Mutating an antibody Fv against a TonB C-terminal domain-containing protein

An arginine on a strand of the target lay among an aspartate, a tyrosine and another arginine from the starting antibody Fv. The target was a TonB C-terminal domain-containing protein from Verrucomicrobiales, possibly a single domain of it. Nothing was assayed: all structures and effects on binding were predicted by a model.

Target sequence: MPPPQKGYKVINHRDVQYRWIMQNRRGINELVIVANAPVNGQVLNVELPRIVSYDMVTEAIDYANANGWKPNEEAPVLRCKWLRKGFELVV

Starting Fv: VH: EVQLVESGGGLVQPGGSLRLSCAASGFTFSDYDMHWVRQAPGKGLEWVAYIYPYNGDTSYADSVKGRFTISADTSKNTAYLQMNSLRAEDTAVYYCARENIVIRGTMDYWGQGTLVTVSS VL: DIQMTQSPSSLSASVGDRVTITCRASQSIGDNLAWYQQKPGKAPKLLIYSADYLYSGVPSRFSGSRSGTDFTLTISSLQPEDFATYYCQQFDSDTPTWTFGQGTKVEIK

A model of the two together, with the target as the first chain:
Amino acid sequence: MPPPQKGYKVINHRDVQYRWIMQNRRGINELVIVANAPVNGQVLNVELPRIVSYDMVTEAIDYANANGWKPNEEAPVLRCKWLRKGFELVV
Amino acid sequence: EVQLVESGGGLVQPGGSLRLSCAASGFTFSDYDMHWVRQAPGKGLEWVAYIYPYNGDTSYADSVKGRFTISADTSKNTAYLQMNSLRAEDTAVYYCARENIVIRGTMDYWGQGTLVTVSS
Amino acid sequence: DIQMTQSPSSLSASVGDRVTITCRASQSIGDNLAWYQQKPGKAPKLLIYSADYLYSGVPSRFSGSRSGTDFTLTISSLQPEDFATYYCQQFDSDTPTWTFGQGTKVEIK
């Protein structure tokens, strides 16, 4: 499957390639991350209070992988929030 | 497989009310923006409203603001369009459509449509 | 408000013809444009997203392009199943808004 949108940026992290975009939904900043692969894998959605830096993208990927993210398997969106003390999963 | 099935269309007099349903299956309903798009007989497509079931966010076309209400019941995987104060110009086939999660603003699946006729 | 001006409103063509349909946005929309095909009595189907990306399962004879605020859908060799009405659709994330062009009916000559 080709990339979802041209605005997605590519990042290589721990020898895996991902695509990511920051977008605003009615005043809420969201970081959306997907594997750069031909499958419809699980989407990672991170609610952010501020503009994304490169380090926050890689930290989100590491957090998600440690918390059951399946970037190569179709599954419901994995949602988390960036907080002052780190990430918190949204149930 | 993704399916969207609209129901609730019919004949109604001007000033009347009607509630449309869009039953969804084959995907995690709360993850996807759901839209209503209408098409008057022999005319083009017109966007009506959306809801994001995850957080309840909505927006409406100016032509229907104050008269139509979109809602969702995530326990039933169903979106609704409550149409009040109906007018002749609301006569159309009403489609529900799913917005793609990563291709924002693009409707990747559509229902078959349900006909609403507003006539004396 | 963003307006989409689609042209032509209709055209007649033969099987095998190259068909070109255009949409012009009233202001910059980037690549936030999709193309849909609709056959009589049926719901629209997504063909092209992000101006020039082919949706899954859509035949490769369909392609999209963008030059500034001008967008083009091309069918390289028209097939019998391609006689339909085509719509462009913009998305603006800020408002948000969705606007369709008025449609282009492709008829058999």
């Amino acid at each position: 499957m080709p990339p979802p949108q041209k605005g997605y940026k590519v990042i290589n992290h721990r020898d895996v390639q991902y695509r990511w975009i920051m977008q605003n939904r009615r005043g809420i900043n969201e970081l959306v991350i997907v594997a750069n692969a031909p499958v419809n894998g699980q989407v990672l959605n991170v609610e952010l209070p501020r503009i994304v830096s490169y380090d926050m993208v890689t930290e989100a990927i590491d957090y998600a992988n440690a918390n059951g993210w399946k970037p190569n398997e179709e599954a419901p969106v994995l949602r988390c929030k960036w907080l002052r003390k780190g990430f918190e999963l949204v149930v | 497989e993704v399916q969207l099935v609209e129901s609730g269309g019919g004949l109604v007099q001007p000033g009347g009310s009607l509630r449309l349903s869009c039953a969804a299956s084959g995907f995690t309903f709360s993850d996807y923006d759901m839209h209503w798009v209408r098409q008057a007989p022999g005319k083009g497509l017109e966007w009506v409203a959306y809801i994001y079931p995850y957080n309840g966010d909505t927006s409406y076309a100016d032509s229907v603001k104050g008269r139509f209400t979109i809602s969702a019941d995530t326990s039933k995987n169903t979106a609704y369009l409550q149409m009040n104060s109906l007018r002749a110009e609301d006569t159309a086939v009403y489609y529900c459509a799913r917005e793609n999660i990563v291709i924002r603003g693009t409707m990747d699946y559509w229902g078959q449509g349900t006909l609403v006729t507003v006539s004396s | 408000d963003i307006q989409m001006t689609q042209s032509p409103s209709s055209l007649s063509a033969s099987v095998g013809d190259r068909v070109t349909i255009t949409c012009r946005a009233s202001q910059s929309i980037g690549d936030n444009l999709a193309w849909y095909q609709q056959k009589p009595g049926k719901a629209p189907k997504l063909l092209i997203y992000s101006a020039d990306y082919l949706y899954s399962g859509v035949p490769s004879r369909f392609s999209g392009s963008r030059s500034g605020t001008d967008f083009t859908l091309t069918i390289s060799s028209l097939q019998p199943e391609d006689f339909a009405t085509y719509y462009c659709q913009q998305f603006d994330s800020d408002t948000p808004t969705w606007t369709f062009g008025q449609g282009t009916k492709v008829e058999i000559k």

Binder residues carry H: or L: for the heavy or light chain, and target residues have no prefix. Numbering is sequential along each chain, with no antibody scheme.

That arginine, R25, formed a salt bridge with H:D33. Elsewhere, R79 paired with H:D31, and K6 with L:D31 and L:D52. At each step, a script mutated the best design so far, called the incumbent.

Step 1 combined H:N55D with L:F91Y and gave a large predicted loss. Neither original residue had a steady target contact, and the variant could not be placed confidently, so the contacts left the loss unexplained.

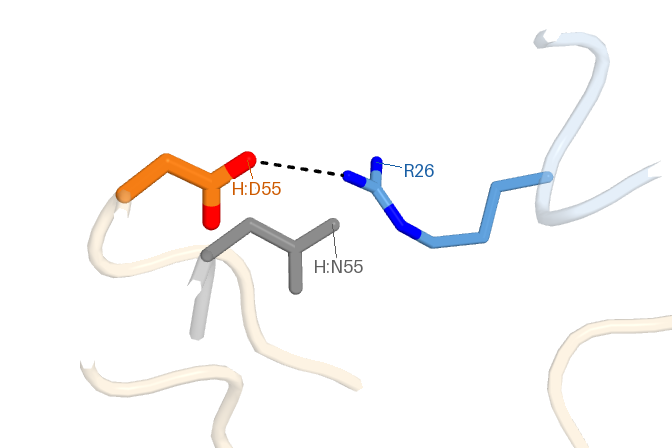
H:N55D with R26, showing the old side chain in gray, the new one in orange and the target in blue. Here and below, any dashes link polar atoms that lie close in one sampled model; the description keeps to bonds found in a majority of the models.

Step 2 introduced H:D31V, H:V102W and L:D31Q, and predicted affinity fell sharply. No reliable pose emerged. The mutations removed the charges that paired with R79 and K6, and put a bulky indole where valine had rested against P4 and Y8. Any of these might have been responsible.

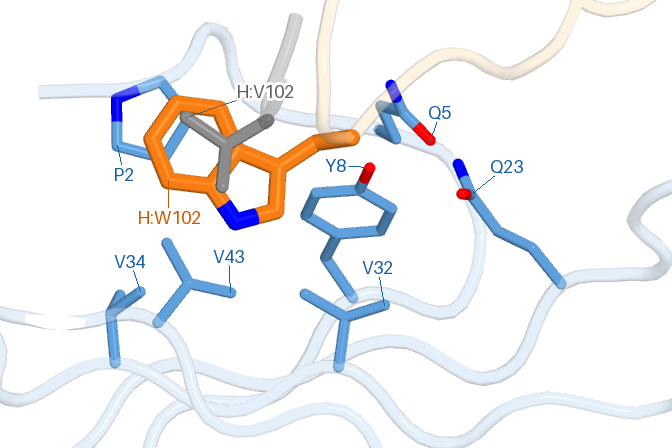
H:V102W with P2, Q5, Y8, Q23, V32, V34 and V43.

In step 3, H:T28V, H:Y52N and L:Y53W had a strongly negative predicted effect. H:T28 had lain against P76 and L:Y53 against P3 and K6, while H:Y52 had contacted R25 and hydrogen-bonded to R79. Asparagine may have been too short to span both arginines, but the new geometry was uncertain.

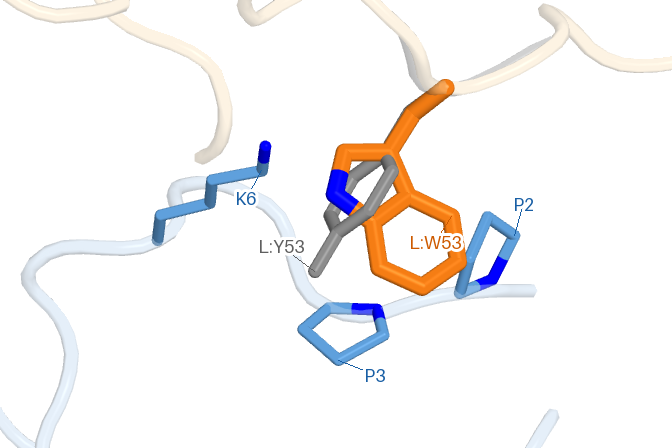
L:Y53W laid onto the earlier design's pose, with P2, P3 and K6.

Step 4 paired H:F29L with H:Y52K and was far inferior by the score. H:F29 had no steady target contact, although a phenylalanine there commonly supports CDR-H1 from within. The lysine brought positive charge to a position beside R25 and R79. Without a dependable pose, neither explanation could be checked.

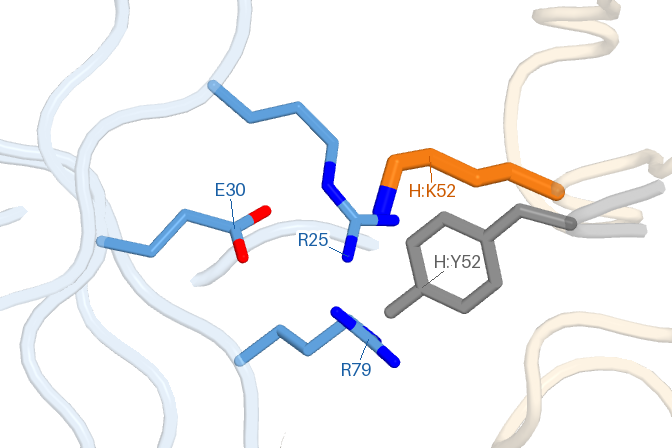
H:Y52K with R25, E30 and R79.

The mutations of step 5, H:T58D, H:I101P and L:Y53F, were expected to hurt greatly. H:T58 had bonded to R26 through its backbone, and H:I101 had contacted V43. Proline might have distorted CDR-H3, and phenylalanine removed a hydroxyl near P3 and K6, but the complex was not modelled with confidence.

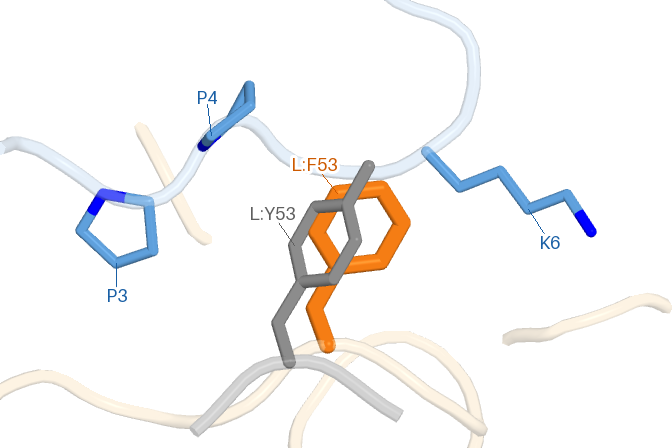
L:Y53F with P3, P4 and K6.

Step 6 paired H:Y52K with L:P96L for a predicted gain, and both entered the incumbent. H:K52 formed a salt bridge with E30 despite lying near R25 and R79. In CDR-L3, proline had only grazed R26, whereas leucine packed against both R25 and R26. H:E99 gained a salt bridge to R25, while H:D31 exchanged its bridge to R79 for a backbone hydrogen bond. Since step 4 contained the same lysine, the accompanying mutations evidently mattered: L:P96L may have helped, H:F29L may have hurt, or both.

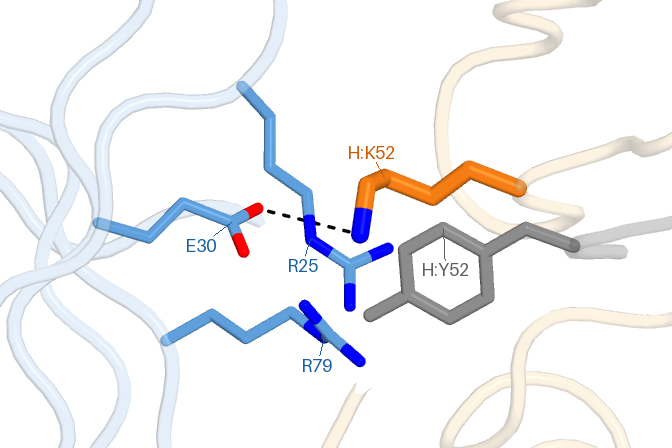
H:Y52K with R25, E30 and R79.

Step 7 introduced L:Y53F, L:F91G and L:S93T, and predicted affinity fell. L:F53 kept K6 but lost P4 and Q5, and glycine gave up the ring's contact with R25. L:T93 touched R25 but lacked serine's hydrogen bonds to the N24 and R26 backbone. New bonds from H:Y50 and L:D94 apparently did not compensate.

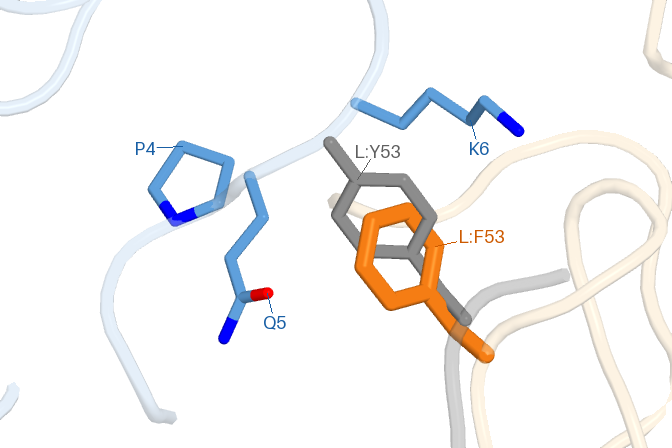
L:Y53F with P4, Q5 and K6.

In step 8, H:S59T, H:N100D and L:D94E left predicted affinity about level and were not kept. H:100 had no steady target contact with either side chain, and the other positions only brushed R26 or N24. Such marginal positions plausibly had little to gain from these modest changes.

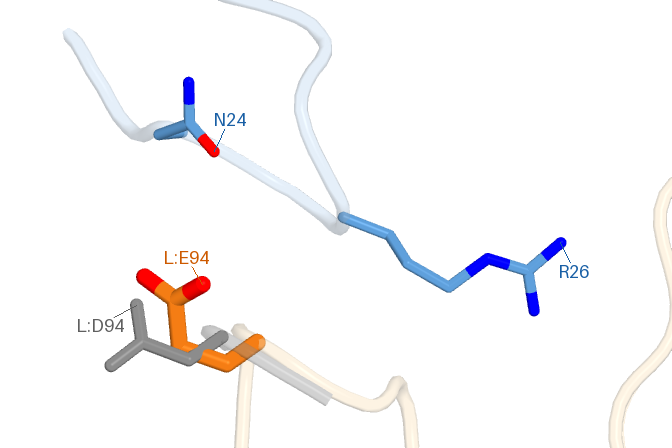
L:D94E with N24 and R26.

Step 9 combined H:D31E with L:L96A and produced a large predicted loss. The variant had no trustworthy pose. Alanine probably could not cover R25 and R26 as leucine had, and the longer glutamate may have disturbed aspartate's fit against P76 and its hydrogen bond to the V77 backbone.

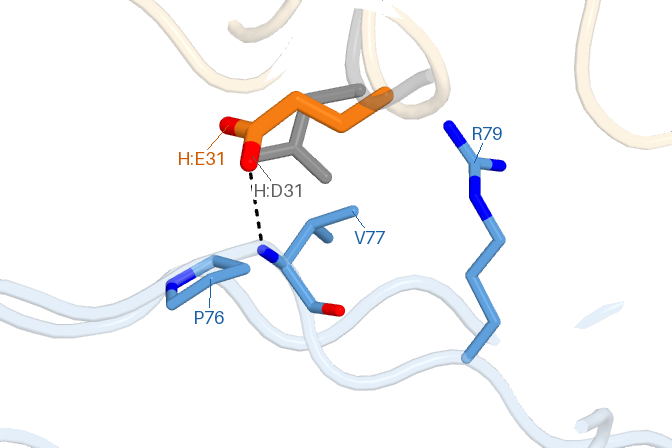
H:D31E with P76, V77 and R79.

The mutations of step 10, L:D31S and L:F91Y, were roughly neutral by the score, so the incumbent stayed. Serine gave up the salt bridge to K6, while tyrosine kept the ring against R25 and added a hydrogen bond to it. These effects may have cancelled, or both may have been small.

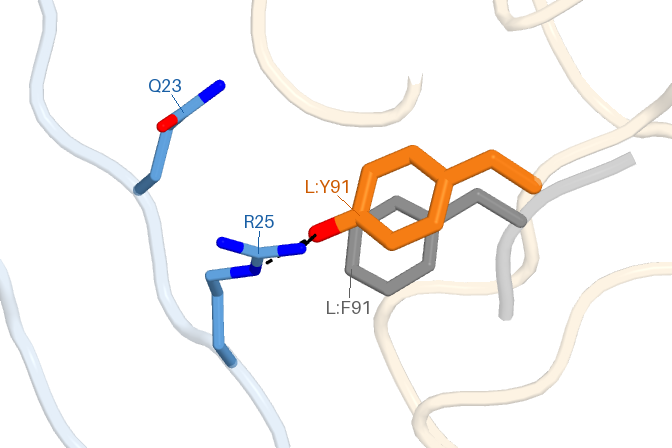
L:F91Y with Q23 and R25.

For step 11, H:E99Q, L:Y49L and L:S93E, the predicted effect was negative. Neutral glutamine lost the salt bridge to R25, and leucine at framework position L:49 scarcely reached Q5. L:E93 lost the hydrogen bonds to the N24 and R26 backbone, as threonine had, suggesting that a small serine fitted best there.

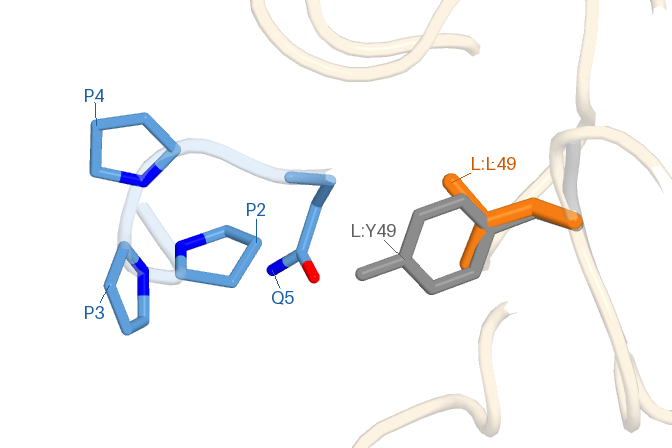
L:Y49L with P2, P3, P4 and Q5.

Step 12 paired H:Y54L with L:D31Y, and predicted affinity fell steeply. H:Y54 had rested against R79 and V90, and L:D31 had paired with K6. Because serine at L:31 had been tolerated, tyrosine's bulk or the H:54 mutation seemed a likelier cause than lost charge, though no reliable pose supported this.

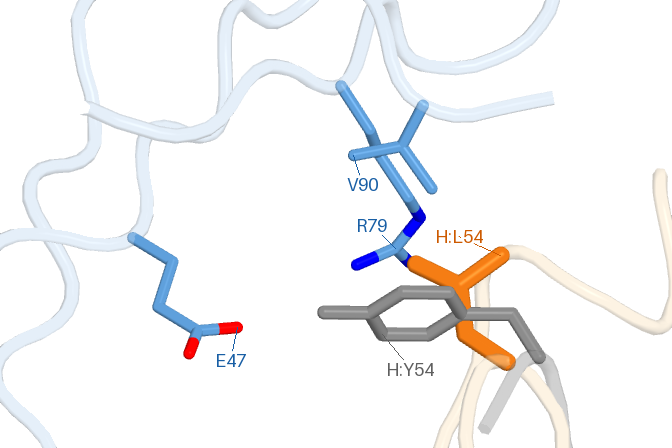
H:Y54L laid onto the earlier design's pose, with E47, R79 and V90.

Step 13 introduced H:S59L, L:D52R and L:D94Y and was far inferior by the score. The variant's placement was uncertain. Arginine replaced an acidic partner of K6 with a like charge, a plausible source of repulsion, while the other mutations enlarged residues that had only skimmed R26.

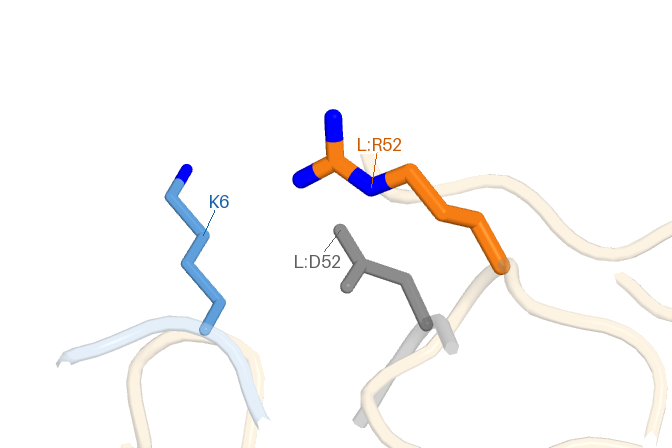
L:D52R with K6.

Step 14 combined H:I101L with L:D94V, and predicted affinity rose, so both were carried forward. The differently branched leucine contacted V77 instead of V43, while valine only lightly touched N24 and R26. L:S50 gained packing against K6 and a hydrogen bond to its backbone, and H:R104 reached Q5. The benefit may therefore have been partly indirect.

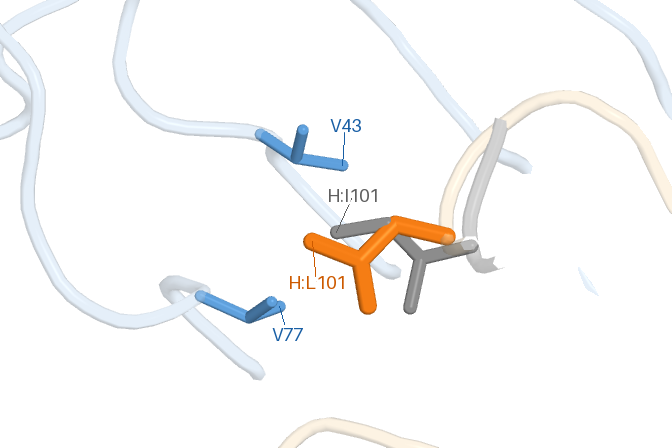
H:I101L with V43 and V77.

The mutations of step 15, H:Y54I, H:N55D and L:F91Y, were expected to help and joined the incumbent. Isoleucine kept R79 but lost V90, H:D55 sat near the like-charged E47, and L:Y91 lacked phenylalanine's contacts with Q23 and R25. These changes did not explain the gain, but rearrangement might have: H:K52 switched its salt bridge from E30 to E47 and no longer lay close to R25, while H:L101 gained V43 and H:V102 traded V43 for Y8. H:N55D and L:F91Y had fared badly in step 1, so their effect appeared to depend on the surrounding sequence.

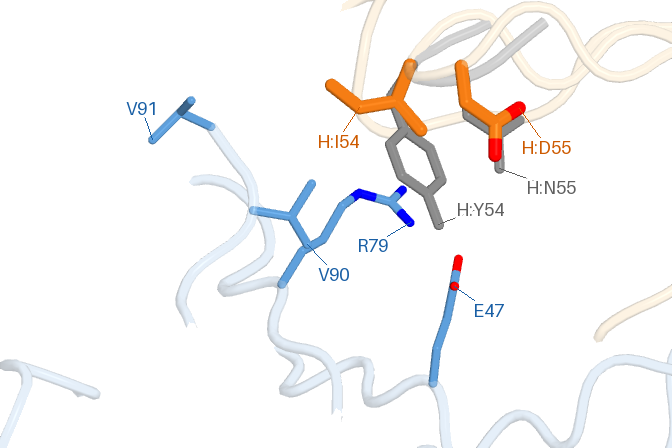
H:Y54I and H:N55D with E47, R79, V90 and V91.

Step 16 introduced H:D57S, H:V102A and L:Y53F, with a large predicted loss. Serine lost the salt bridge to R26. Alanine touched P4 but lacked valine's packing and backbone hydrogen bond with Y8, and H:K52 returned from E47 to E30. L:F53 retained Q5 and K6, making the heavy-chain mutations the likelier causes.

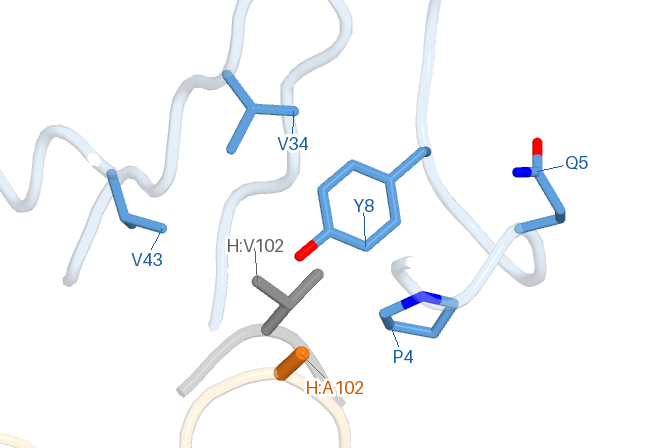
H:V102A with P4, Q5, Y8, V34 and V43.

The best design was the incumbent from step 15, far superior to the start by the score and with a confidently predicted interface. It carried H:Y52K, H:Y54I, H:N55D, H:I101L, L:F91Y, L:D94V and L:P96L.

Final Fv: VH: EVQLVESGGGLVQPGGSLRLSCAASGFTFSDYDMHWVRQAPGKGLEWVAYIKPIDGDTSYADSVKGRFTISADTSKNTAYLQMNSLRAEDTAVYYCARENLVIRGTMDYWGQGTLVTVSS VL: DIQMTQSPSSLSASVGDRVTITCRASQSIGDNLAWYQQKPGKAPKLLIYSADYLYSGVPSRFSGSRSGTDFTLTISSLQPEDFATYYCQQYDSVTLTWTFGQGTKVEIK

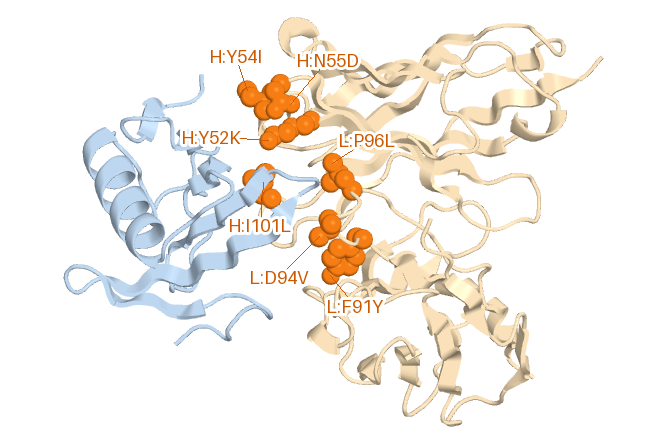
The final complex, with the target in pale blue, the binder in pale orange and side chains that differ from the start as orange spheres.

Overall, the predictions favored carboxylates facing the target's basic residues: H:D33 and H:E99 at R25, H:D57 at R26, and L:D52 at K6, where L:D31 seemed more dispensable. A lysine at H:52 complemented E47. The target's backbone was engaged by the short polar residues H:D31 at V77 and L:S93 at N24 and R26, and by the backbone of L:V94. Packing came from aliphatic side chains, with L:L96 on R25 and R26, H:I54 on R79, H:L101 on V43 and V77, and H:V102 on Y8, and from the ring of L:Y53 on Q5 and K6.

The predictions disfavored variants that neutralized H:D57 or H:E99, reversed the charge of L:D52, shortened L:L96, resized H:V102, put proline at H:101, or replaced H:D31, L:Y53 or L:S93. Every step combined mutations, so these preferences remained inferences from groups of changes.